# A nanobody against a bacterial four-helix bundle

The starting design is a nanobody (VHH) that lays its CDR loops across the helices of a bacterial four-helix bundle protein, while its framework holds the target's C-terminal tail. All structures and binding effects here are predicted from modelled interfaces, not measured.

Target: MSESLVYKKAFHFSIDIVNFYKTLLKDKKEYILSKQLLRCGTSVGANIKEALDAQSKPDFLSKMNIALKEASEVEYWLDLLKSIDYLDEKLYRDLMSQCIELNRMLSAIVKTVKCQVKQIKDFS

Starting nanobody: QVQLVESGGGLVQPGGSLRLSCAASGFISDFLAIGWYRQAPGKQRELVARFILASLKDYADSVKGRFTISGDNAKNTVYLQMNSLKPEDTAVYYCNANKPDSSGSGGVYDYWGQGTQVTVSS

Computed backbone of the complex, before any changes:
Amino acid sequence: MSESLVYKKAFHFSIDIVNFYKTLLKDKKEYILSKQLLRCGTSVGANIKEALDAQSKPDFLSKMNIALKEASEVEYWLDLLKSIDYLDEKLYRDLMSQCIELNRMLSAIVKTVKCQVKQIKDFS
Amino acid sequence: QVQLVESGGGLVQPGGSLRLSCAASGFISDFLAIGWYRQAPGKQRELVARFILASLKDYADSVKGRFTISGDNAKNTVYLQMNSLKPEDTAVYYCNANKPDSSGSGGVYDYWGQGTQVTVSS
């Protein structure tokens, strides 16, 4: 019925990355940098999907950490493509904001999974 | 804001069974984690069982093989089936959910239910 929020957002991000990739091919005839962006941009969601199918906590964390690494690489390529004028400001802000949101969600998931004991209240 | 309501606690003999329910006011699929913690008097609140991203099940070693977490997405409810109960399982059982900050600030909120008492004694 409902899939996890982080997966839904990552899938939508993958669609946006694929659509941007297509514009690089068609409008800029750019075939090399665009493939790097495509790989890492779509791998975020793919690794989240693998984590959702994980049978152990270590496997889950491994896939989530890979998704985080891919999201960081996306930031690099978006910055580069923006700097060489292959990515306009409006689309850059949209893709980057989605990427940052995914990074924050994935980081929170990893932190939450590592935590097994919760204090009711204790400042020390 | 998420509300969590536990039910199903009670008094049971050793070896018995209970089923706890946690009804959530939001969609279970929106939580990073949802599940059960327990606290016995004088002890820290500890993980019992939880879903991570509505998929991975994470159990404390002390309950593996005896407790089963399950969910009903249509009812936004998470269940804890507790079998082969021991006096050591006596505690207040709390439902907990972790949800991202809806404003996009990157924070994560913990929500807690009021707790339900489980007592295992003859």

Residues are numbered sequentially along each chain, not by an antibody scheme. Each step is compared with the baseline, the best design so far.

## CDR1, CDR2 and their neighbours

Step 1. Would Ile52Leu with Leu53Phe be predicted to bind less well than the baseline?

Result: Yes, less well. In the baseline, both CDR2 residues rest on target Phe60, with Ile52 also reaching target Val113 and Leu53 target Ile109. The variant has no reliable pose. It stays hydrophobic, so shape may be the problem.

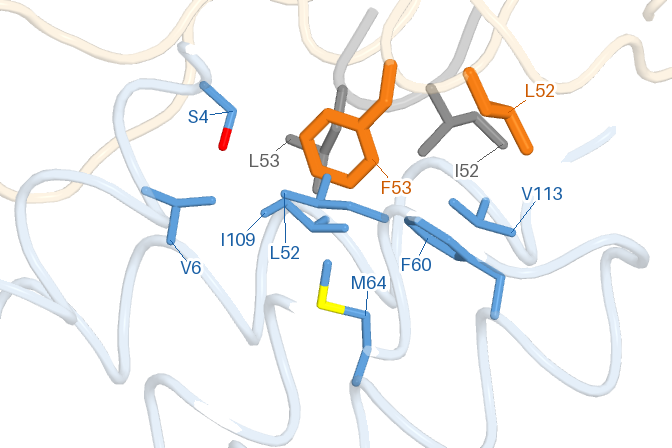
Ile52Leu and Leu53Phe near target Phe60, Ile109 and Val113, with old side chains gray, new ones orange and target residues blue. The close-ups each come from a single predicted structure, whose polar contacts are dashed; the discussion ignores those that don't recur across predictions.

Step 2. Does Ser29Gly lose or gain predicted affinity?

Result: Neither, so the baseline stands. Ser29 in CDR1 lies against target Ser2, whereas glycine only grazes target Leu5. Binder Leu53 also leaves target Ser4 and Val6, at no evident cost.

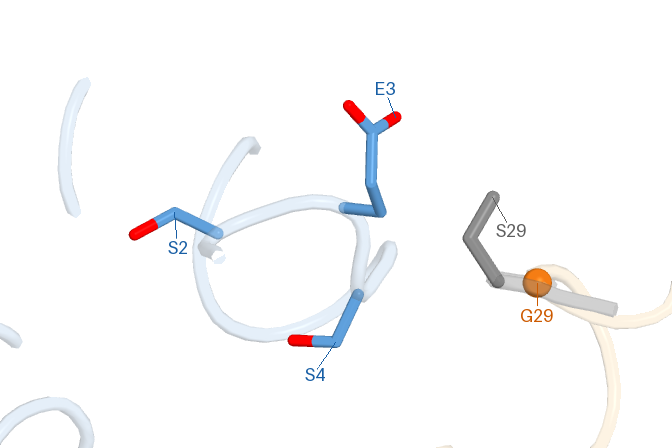
Ser29Gly beside target Ser2, Glu3 and Ser4.

Step 3. Is Ser29Ile with Asn98Glu predicted to enhance affinity, reduce it or leave it alone?

Result: It enhances it, and both mutations are kept. Ile29 shifts to target Glu3. In CDR3, Glu98 retains asparagine's packing on target Thr112, adding a hydrogen bond to it and a salt bridge to target Lys118. Charge pairing is a plausible reason, though neither mutation is tested alone.

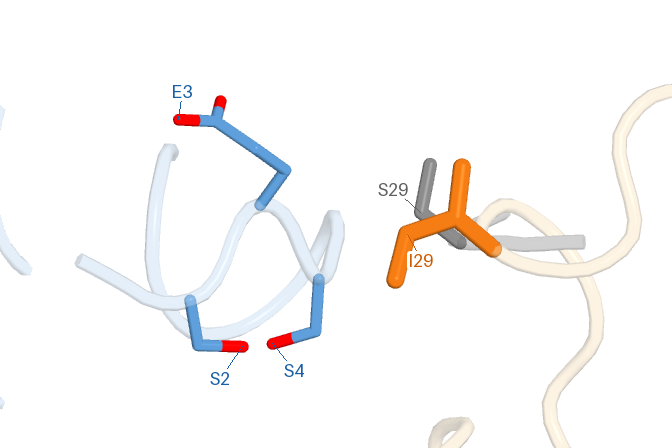
Ser29Ile beside target Ser2, Glu3 and Ser4.

Step 4. Where does Ile29Ser with Leu32Phe land in predicted binding?

Result: Far below the baseline, with no dependable pose. Binder Leu32 normally sits against target Ala108, Ile109 and Thr112. Since the starting design accommodates Ser29, suspicion falls on the ring, which may be too bulky for that helix face.

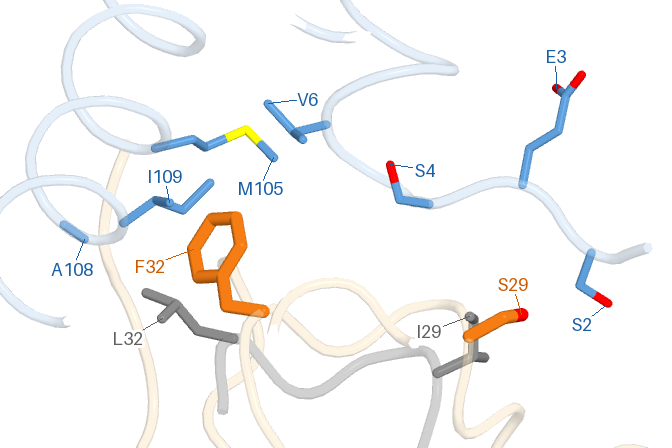
Ile29Ser and Leu32Phe with target Glu3, Ala108 and Ile109.

Step 5. Will Asp58Asn with Ser103Leu let the modelled binder engage more strongly?

Result: No, far less strongly, and the pose becomes uncertain. Asp58 forms a salt bridge with target Lys57, which neutral asparagine cannot reproduce. Binder Ser103 has no lasting contact, so the missing charge is the likelier cause, though unproven.

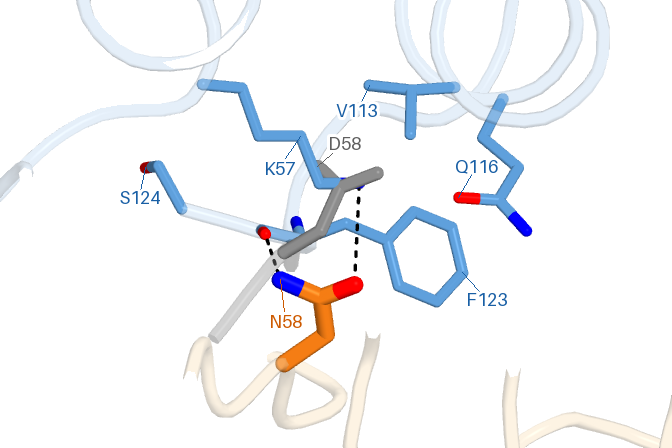
Asp58Asn near target Lys57, Val113 and Gln116.

Step 6. Would Ala33Asn with Ser55Val be expected to bind less well?

Result: Yes, much less well, with no convincing pose. In the baseline, Ala33 just brushes target Thr112, and Ser55 target Leu52. Larger side chains may crowd these spots, but such light contacts do not explain the loss.

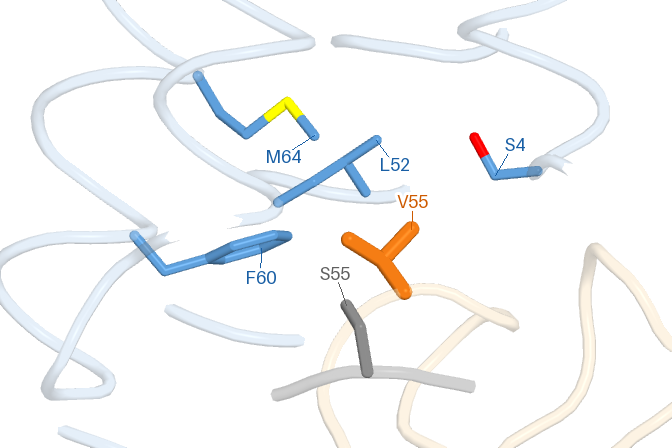
Ser55Val near target Leu52, Phe60 and Met64.

Step 7. Does Ile29Arg with Leu56Ser lose or gain predicted affinity?

Result: It loses heavily, and no pose can be trusted. Arginine replaces the isoleucine beside target Glu3, while serine removes the leucine covering target Lys57 and Phe60. Losing that hydrophobic cover could outweigh any attraction to the glutamate.

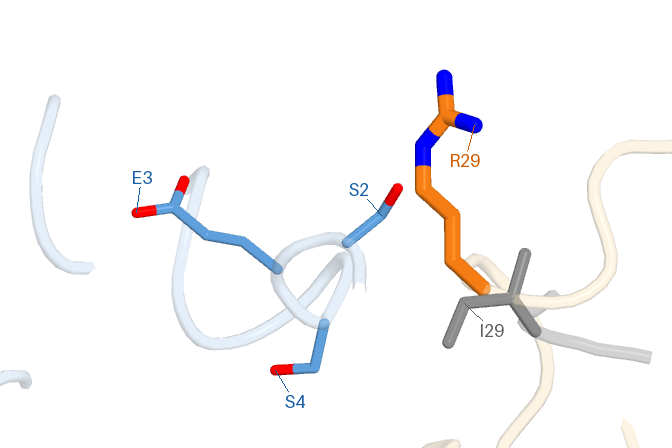
Ile29Arg beside target Ser2, Glu3 and Ser4.

Step 8. How should we classify the predicted effect of Ile29Tyr with Ile52Tyr?

Result: Strongly affinity-reducing, with the pose in doubt. Aromatic rings replace the isoleucines against target Glu3 and against target Phe60 and Val113. Either may be too large.

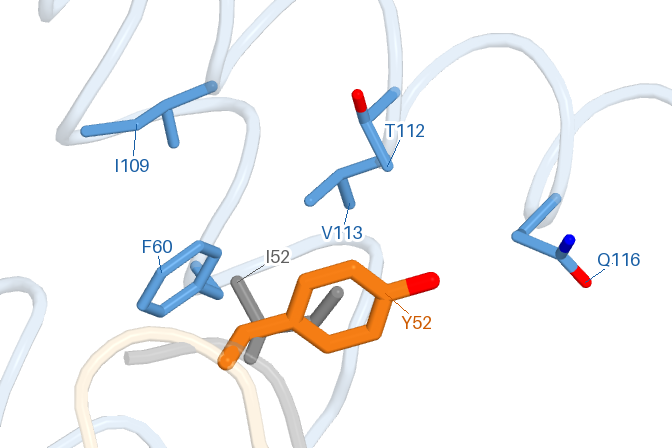
Ile52Tyr near target Phe60, Ile109 and Val113.

## CDR3 and the edges of the site

Step 9. Where does Gly104Ile land in predicted binding?

Result: Above the baseline, which it replaces. Glycine's backbone hydrogen bond to target Arg104 gives way to a glancing contact. However, binder Ser102 now bonds to that arginine and binder Pro100 meets target Met105, while binder Asn96 loses its hydrogen bond to target Lys118. The benefit may come from a resettled CDR3 loop.

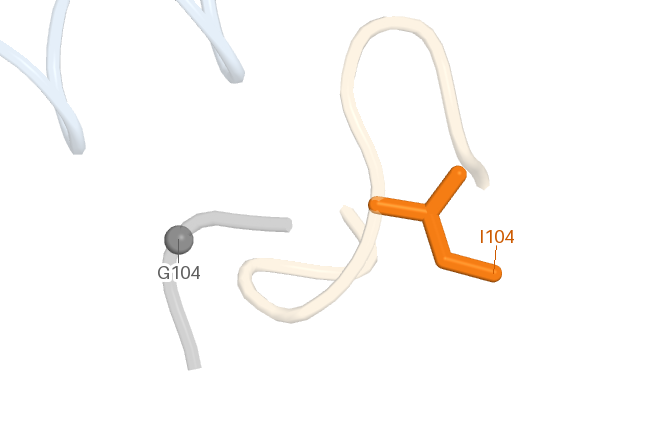
Gly104Ile, with the old binder laid onto the new pose and no target residue close enough to draw.

Step 10. Will Ile29Ser with Leu53Ile let the modelled binder engage more strongly?

Result: Yes, and both are carried forward. By now Ile29 only skims the target's N-terminus, whereas Ser29 lies against target Ser2 and makes a backbone hydrogen bond with target Leu5. Ile53 keeps leucine's partners, target Val6, Leu52, Phe60 and Ile109, and binder Ser55 regains a hydrogen bond to the target Leu52 backbone. Both loops may sit more snugly.

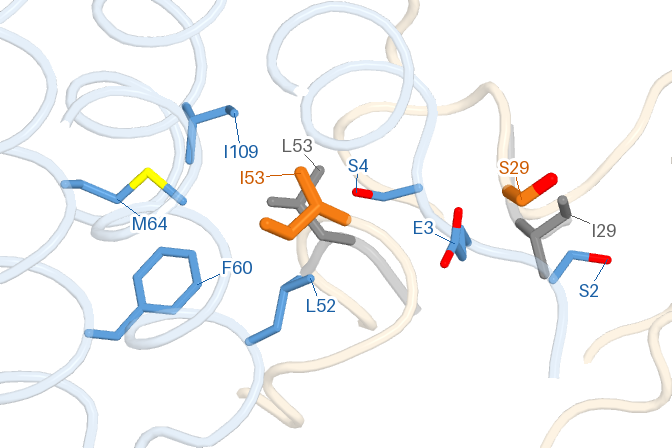
Ile29Ser and Leu53Ile with target Ser2, Leu52, Phe60 and Ile109.

Step 11. Would Ala54Leu with Ile104Gly be predicted to bind less well?

Result: No, better, making it the new baseline. Leu54 grazes target Ser2, where alanine had no steady contact, and position 104 trades a faint touch on target Arg104 for one on Glu101. Elsewhere, binder Leu32 reaches target Met105 and binder Leu56 target Val113. These indirect gains may matter, and isoleucine at 104 is evidently dispensable here.

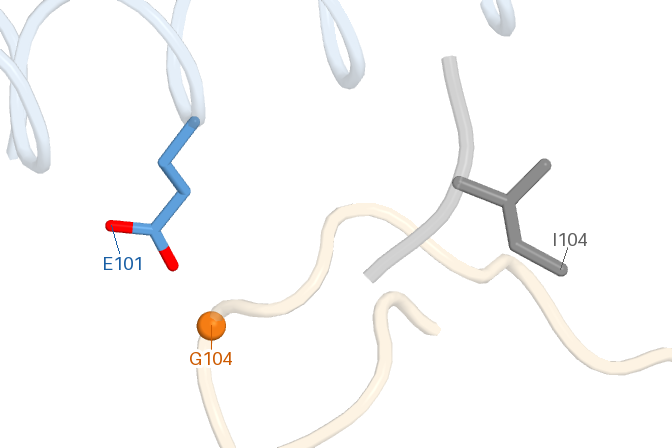
Ile104Gly near target Glu101, with the old binder laid onto the new pose.

## CDR2 and the patch around target Phe60

Step 12. Does Ile53Val lose or gain predicted affinity?

Result: It loses. Valine still meets target Leu52, Phe60 and Ile109 but falls short of Val6, and binder Leu32 leaves target Met105. The shorter side chain probably underfills the patch. Val6 is unlikely to be the whole story, since step 2 loses that contact harmlessly.

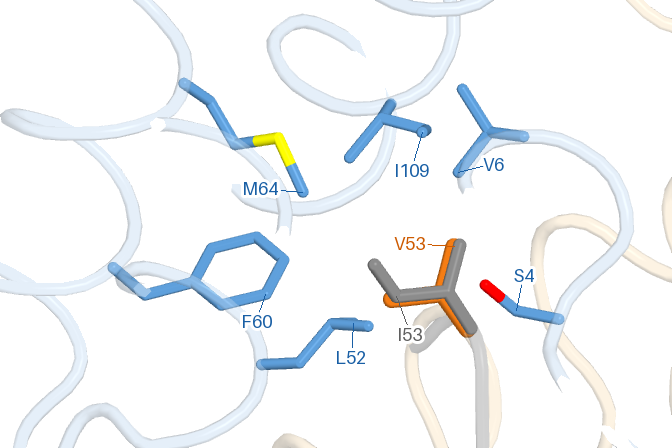
Ile53Val among target Val6, Leu52, Phe60 and Ile109.

Step 13. Is Leu56Phe with Asp58Tyr predicted to be enhancing, reducing or neutral?

Result: Sharply reducing, with no credible pose. One ring displaces the leucine against target Lys57, Phe60 and Val113, and the other removes the charge paired with Lys57. As in step 5, the lost salt bridge is a suspect, but so is bulk.

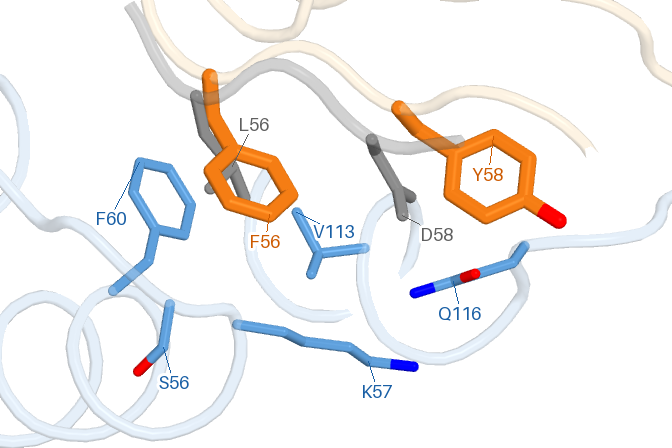
Leu56Phe and Asp58Tyr near target Lys57, Phe60 and Val113.

Step 14. Where does Ser29Arg with Ile53Phe land in predicted binding?

Result: Far below the baseline, without a settled pose. Arginine replaces the small residue at target Ser2 and Leu5, and phenylalanine may overfill the patch around target Phe60. Each has appeared in an earlier losing pair, so blame cannot be assigned.

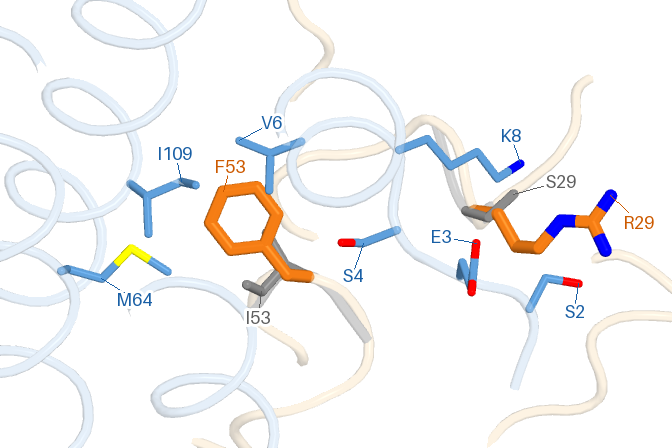
Ser29Arg and Ile53Phe near target Ser2, Val6 and Ile109, with the variant laid onto the earlier design's pose.

Step 15. Will Ser29Thr with Ile52His let the modelled binder engage more strongly?

Result: No, far less strongly, and again the pose is unresolved. Threonine adds just a methyl group beside target Ser2, at a position that has accepted isoleucine. A polar histidine against target Phe60 and Val113 seems the likelier mismatch.

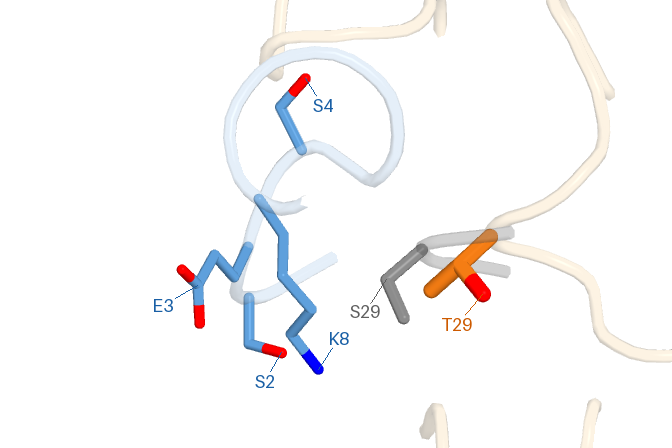
Ser29Thr near target Ser2, Glu3 and Ser4.

## The helix from target Arg104 to Val113

Step 16. Would Ile52Met with Glu98Tyr be expected to bind less well?

Result: Yes, less well. Flexible methionine keeps target Phe60 and Val113 and adds Ile109 and Thr112. Tyr98 leans on target Ala108 and Thr112, but the hydrogen bond to Thr112 and salt bridge to Lys118 are gone. Extra packing apparently fails to compensate.

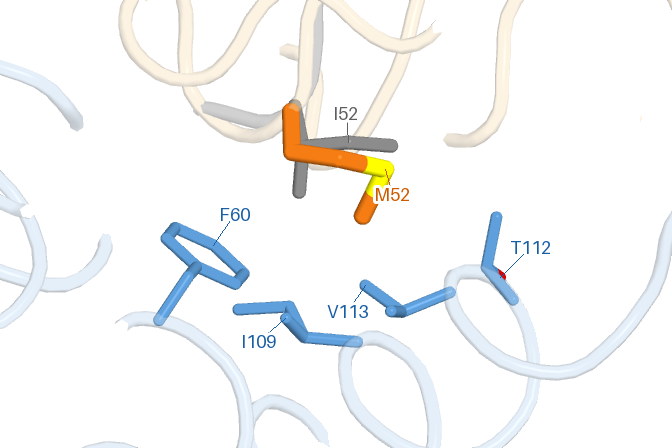
Ile52Met among target Phe60, Ile109, Thr112 and Val113.

Step 17. Does Ser105Thr with Gly107Ala lose or gain predicted affinity?

Result: It gains, and both are kept. Thr105 preserves serine's backbone hydrogen bond to target Arg104, which Ala107 now lightly touches. The contacts explain little, although both mutations could stiffen this glycine-rich loop.

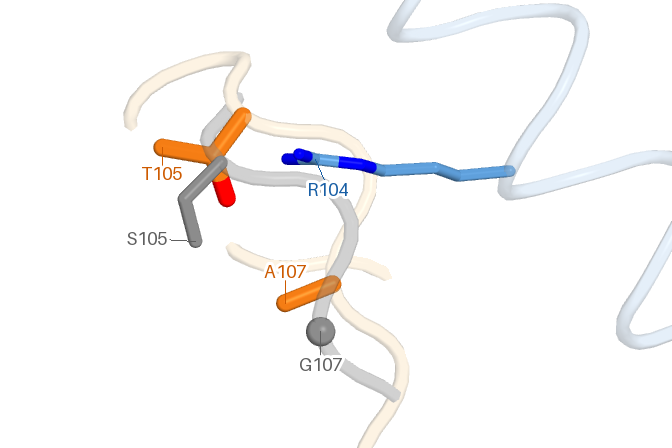
Ser105Thr and Gly107Ala beside target Arg104.

## The whole interface

The best design carries Leu53Ile, Ala54Leu, Asn98Glu, Ser105Thr and Gly107Ala. It is predicted to bind far better than the start, with a confidently modelled interface.

Final nanobody: QVQLVESGGGLVQPGGSLRLSCAASGFISDFLAIGWYRQAPGKQRELVARFIILSLKDYADSVKGRFTISGDNAKNTVYLQMNSLKPEDTAVYYCNAEKPDSSGTGAVYDYWGQGTQVTVSS

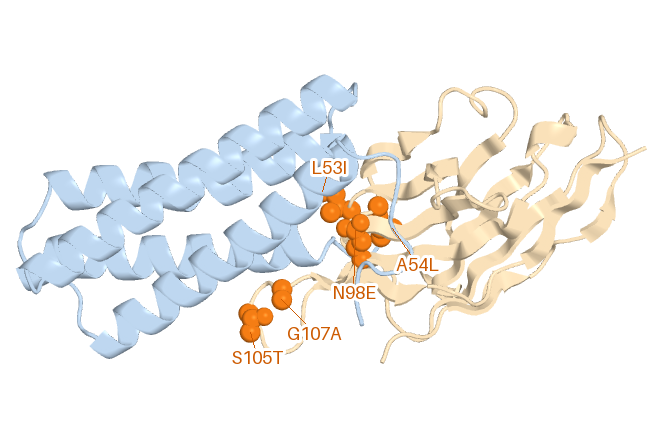
The final complex, with the target pale blue, the binder pale orange and side chains that differ from the start as orange spheres.

The predictions favor medium-sized aliphatic side chains on the target's hydrophobic face: binder Ile52, Ile53 and Leu56 around target Phe60, and binder Leu32 on target Met105 and Ile109. They also favor acidic partners for the target's lysines, with binder Asp58 at Lys57 and binder Glu98 and Asp110 at Lys118.

At the edges, small polar residues fit: binder Ser29 at the target's N-terminus, Ser55 at target Leu52 and Thr105 at target Arg104. Binder Arg45 and Leu47 hold the target's tail through backbone hydrogen bonds, and binder Arg50 bonds to the target backbone nearby, though none of these is mutated.

The models argue against shortening binder Ile53 to valine. With less certainty, because the mutations come in pairs, they also argue against rings at binder positions 32, 52, 53 and 56, a small polar residue at 56, and removing the charge at 58 or 98.